The target was a heavy-metal-associated domain-containing protein from Pseudonocardia: MRTMESRPAFGIVRTELAVVGMNCTSCARHVETALVTLGDVTADVDIVSATAAVTHPATLPVADLVAAIEDAGYVVVGEGAGALGAALPEAG

The starting binder was a nanobody, numbered sequentially along its chain: EVKLVESGGGLVQPGGSLRLSCAASGSTSSIYVMGWYRQTPGKQRDLVADIDNSGDTFYGDSVKGRFTISRDNTKNTVYLQMNSLKPEDTAVYYCYGITTEKTAYWGQGTQVTVSS

The site was a mostly helical face of the target, covering S26 to L38 and A67 to Y74. The nanobody's CDR2 met target R29 and H30, its CDR3 lay against E32, T33, V36 and T37, and its framework reached T37 and the region around D71. Every structure and binding effect here is a computational prediction, with no experimental measurement behind it.

We began with Y96F, in the nanobody's CDR3, and it ranked worse than the start. The ring still lay against target T33 and T37 without its hydroxyl. Binder V33 settled against target R29, while binder K102 lost touch with target V36, but neither shift clearly explained the drop.

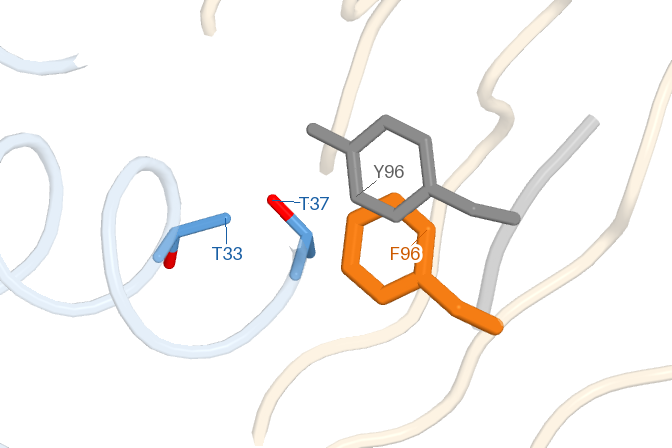
Y96F beside target T33 and T37, with the old side chain in gray, the new one in orange and target residues in blue. The close-ups each come from a single predicted structure, whose polar contacts are dashed; the text goes by what most predictions agree on, which may be fewer bonds.

F58W, in CDR2, ranked far worse. The phenylalanine had rested against target H30, A72 and Y74, and with tryptophan the complex could not be modelled reliably. The double ring may have been too bulky for that space.

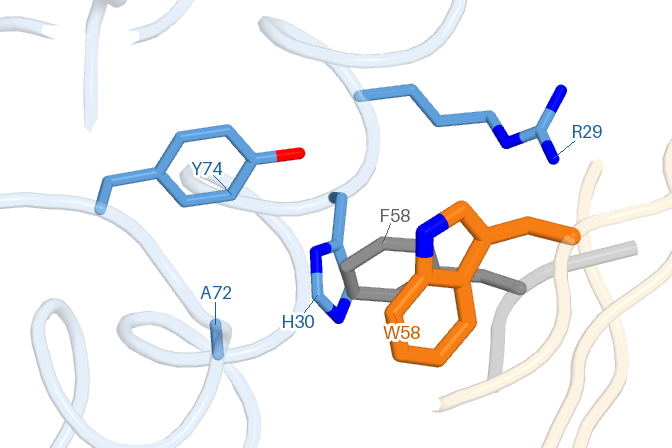
F58W with target R29, H30, A72 and Y74.

Next came V33Q+F58L, which ranked worse. In CDR1, where valine had only grazed target R29 and T33, glutamine leaned on R29 and hydrogen-bonded to T33. The leucine touched target R29 and H30 but gave up A72 and Y74, and binder L47 lost its backbone hydrogen bond to target D71. That edge of the interface seemed to loosen, though the two mutations could not be judged separately.

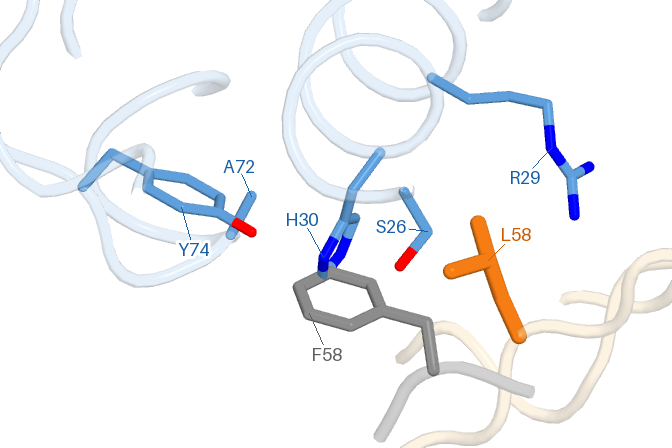
F58L with target S26, R29, H30, A72 and Y74.

With F58Y, the ranking was far worse. Tyrosine adds only a hydroxyl to the ring that had met target H30, A72 and Y74, yet no dependable binding mode emerged. As with tryptophan, there was perhaps no room for a longer side chain.

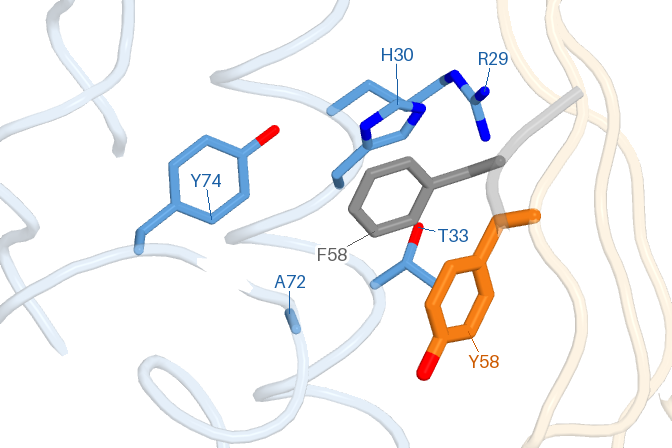
F58Y with target R29, H30, T33, A72 and Y74.

N53S, also in CDR2, ranked worse. The asparagine had made no consistent contact with the target, and the mutant's placement was uncertain, so the contacts offered no explanation.

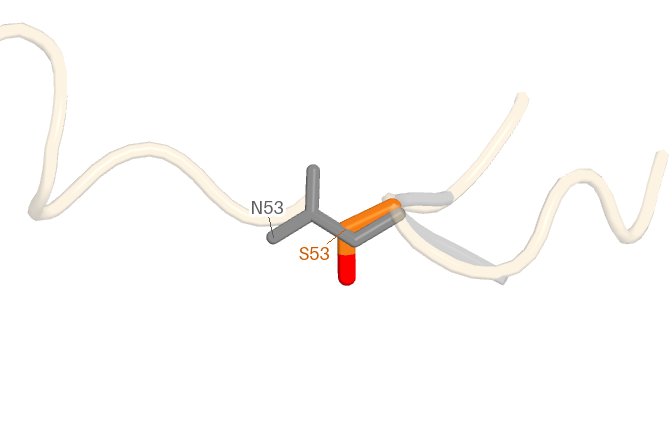
N53S laid onto the earlier design's pose, with no target residue near enough to draw.

One position earlier, D52Q ranked far worse. The aspartate had lain against target R29 and formed a salt bridge with it, alongside binder D50 and D56. Glutamine is longer and neutral, and it gave no trustworthy complex. The likely lesson was that this arginine needed a negative charge at that spot.

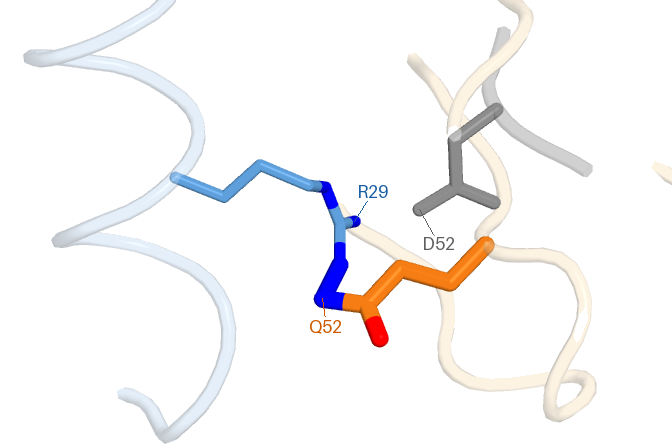
D52Q with target R29.

Back at binder position 58, F58I ranked worse. Like leucine, isoleucine touched target R29 and H30 and no longer reached A72 or Y74. Binder L47 gained contact with target H30, and binder D56 a backbone hydrogen bond to R29, but these apparently did not make up for the flat ring.

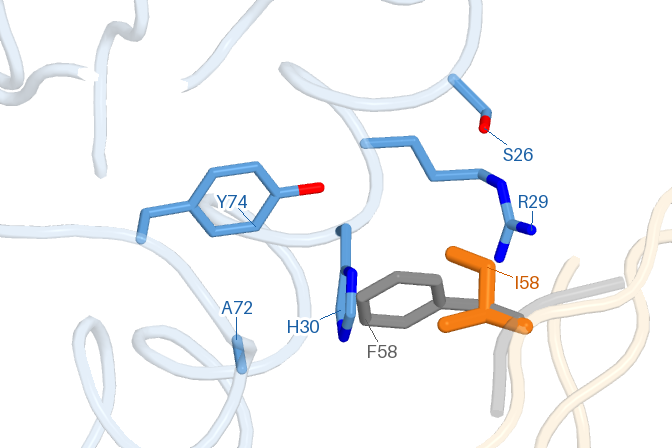
F58I with target S26, R29, H30, A72 and Y74.

Y32Q, in CDR1, ranked better and became the best design so far. The tyrosine had hydrogen-bonded to target E32, whereas the glutamine made no lasting contact with the target. That bond was evidently dispensable, although the contacts did not explain the gain. All later mutants carried Q32.

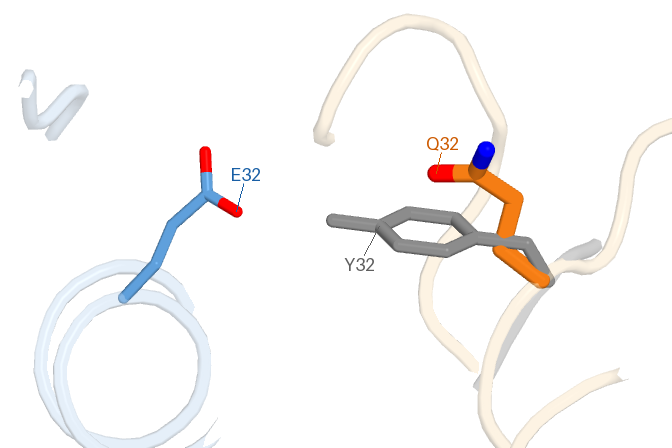
Y32Q with target E32.

On that background, V33G+Y96F ranked far worse. The valine had brushed target R29 and T33, and the tyrosine had covered T33 and T37; the mutant could not be placed with confidence. Y96F alone had cost less on the starting design, so glycine may have removed support for the binder's surface, but it was never tested alone.

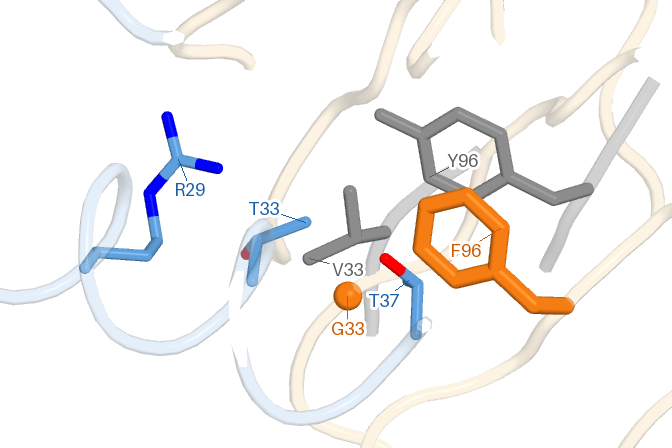
V33G+Y96F with target R29, T33 and T37.

The pair V33E+I98Y also ranked far worse. In CDR3, I98 had nestled against target T33, V36 and T37, a patch rich in methyl groups. No reliable complex was predicted. A large ring there, or a new charge at binder position 33, could each have been the trouble.

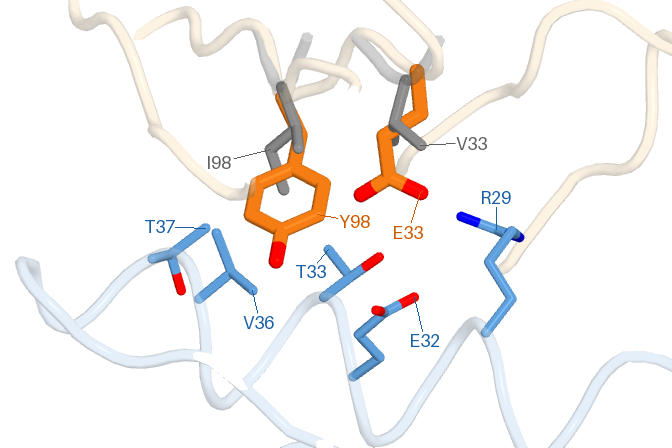
V33E+I98Y laid onto the earlier design's pose, with target R29, E32, T33, V36 and T37.

I98L ranked far worse than the best design so far. Leucine matches isoleucine in size and branches one carbon farther out, yet the model no longer settled on a binding mode. This suggested that the patch of target T33, V36 and T37 selected for shape as well as hydrophobicity.

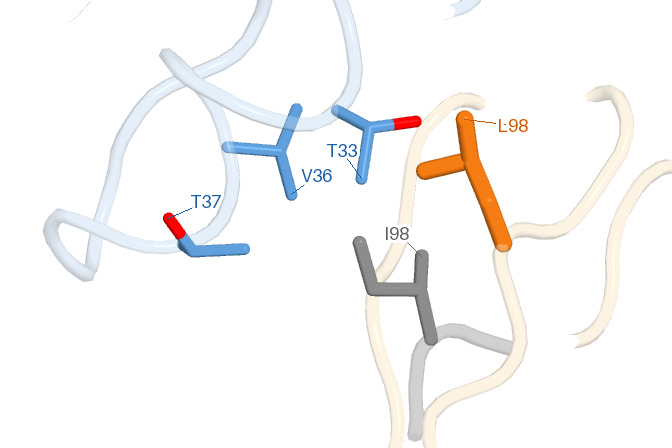
I98L with target T33, V36 and T37.

For D56T+I98F, the result was again a far worse ranking. In CDR2, D56 had hydrogen-bonded to target S26 and H30 and formed a salt bridge with R29. Threonine removed its charge, while phenylalanine replaced the closely fitted isoleucine. The mutant's position on the target was unresolved, and either change might have been responsible.

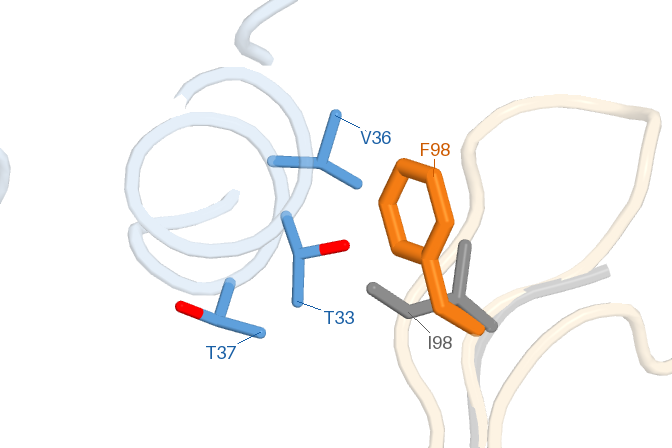
I98F laid onto the earlier design's pose, with target T33, V36 and T37.

K102R, in CDR3, ranked about the same, and the lysine stayed. Arginine preserved the salt bridge to target E32 but lost the contact with V36. The positive charge seemed to matter more than which side chain supplied it.

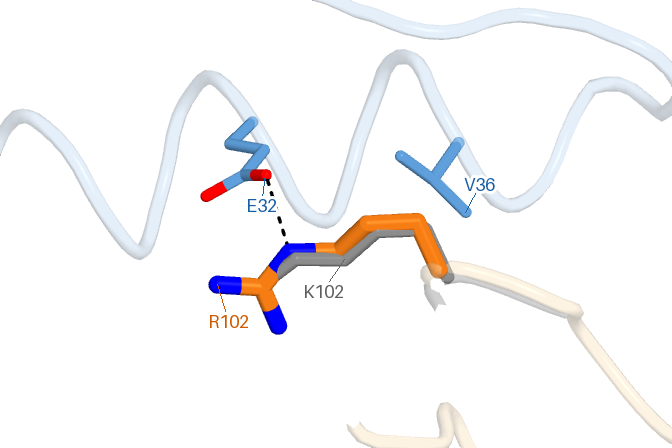
K102R with target E32 and V36.

T57D, in CDR2, ranked better, and joined Y32Q in the best design so far. Old and new side chains alike only skimmed target R29, but the neighbouring binder D56 gained a backbone hydrogen bond to that arginine. The same bond had appeared with F58I, so it was no guarantee of improvement. Extra negative charge near R29 may also have helped.

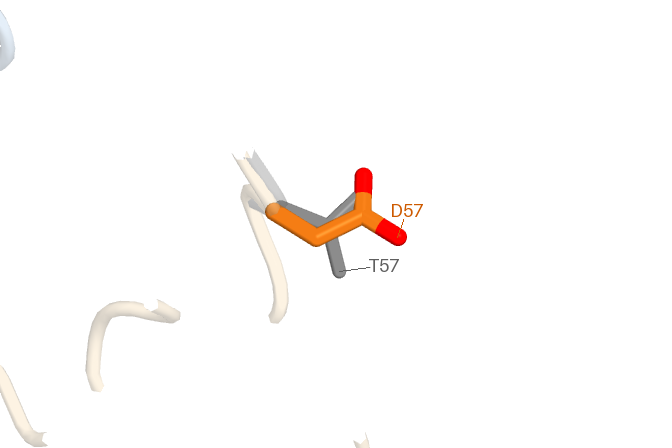
T57D, with no target residue close enough to draw.

Made on this new background, V33L ranked far worse. Valine had made only glancing contact with target R29 and T33, yet leucine left the complex poorly defined. Since every mutant altered here had ranked worse, valine's compact, branched shape may have been supporting the binder's own surface.

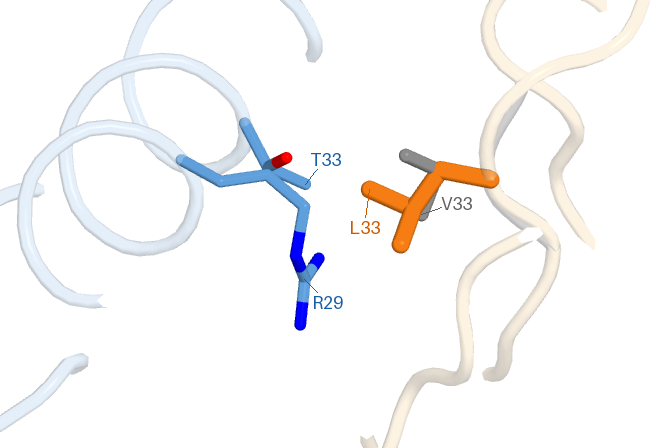
V33L laid onto the earlier design's pose, with target R29 and T33.

D56S+Y96Q ranked far worse too. Serine removed the carboxylate from a residue that had engaged target S26, R29 and H30, and glutamine removed the ring that had covered T33 and T37. There was no credible complex to inspect, and the two losses could not be separated.

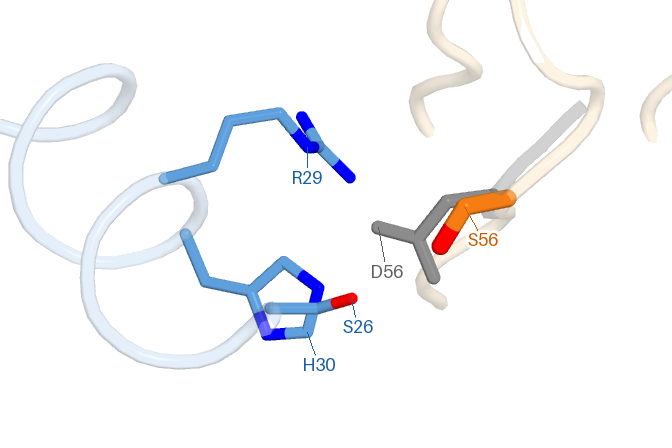
D56S laid onto the earlier design's pose, with target S26, R29 and H30.

F58H+Y96F ranked far better, and both mutations were kept. Histidine stayed against target H30 and A72, let go of Y74, and added a hydrogen bond to the backbone of A72. F96 covered target T33 and T37 as the tyrosine had, and binder Y37 gained a hydrogen bond to target T37. A small, flat, polar ring plausibly suited position 58 better than the larger or aliphatic side chains had. Still, F58H was never tested alone, and Y96F had ranked worse on the starting design, so the credit belonged to the pair.

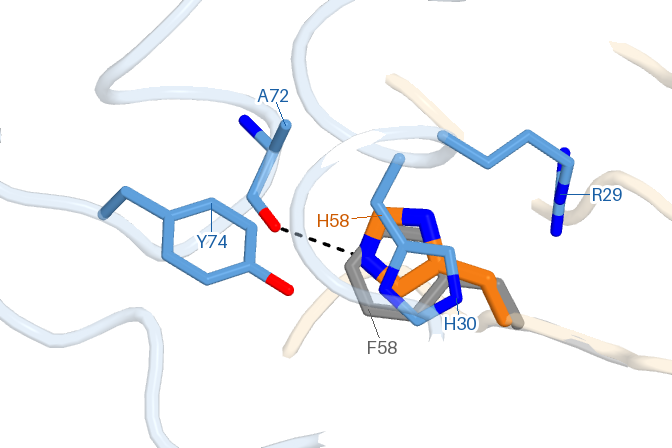
F58H with target R29, H30, A72 and Y74.

The best design overall carried Y32Q+T57D+F58H+Y96F and ranked far better than the start, with a confidently predicted interface: EVKLVESGGGLVQPGGSLRLSCAASGSTSSIQVMGWYRQTPGKQRDLVADIDNSGDDHYGDSVKGRFTISRDNTKNTVYLQMNSLKPEDTAVYYCFGITTEKTAYWGQGTQVTVSS

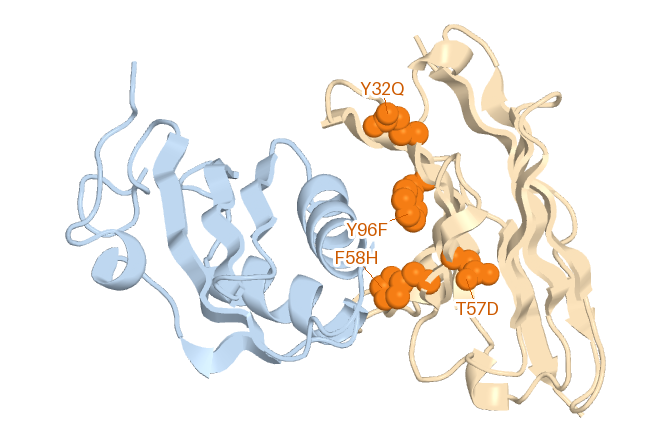
The final complex, with the target in pale blue, the binder in pale orange and the side chains changed from the start as orange spheres.

So what did this target want? Around its R29, the predictions favored acidic side chains: binder D50, D52 and D56 in salt bridges, with D57 nearby. Against target H30 and A72, they favored a compact ring at binder position 58, best of all histidine paired with F96. Over target T33, V36 and T37, they favored isoleucine at 98 beside an aromatic ring at 96, and opposite target E32, either lysine or arginine at 102. At binder position 32, glutamine was preferred to tyrosine. Framework residues Y37, R45 and W106 gathered around target T37, and L47 met D71 and A72, although none of them was varied.

The predictions argued against larger rings or aliphatic side chains at 58, against neutralizing D52, and against replacing I98, V33 or N53, even though the last two had little or no contact with the target. Removing the charge at 56 also ranked far worse, but was only ever tried alongside another mutation.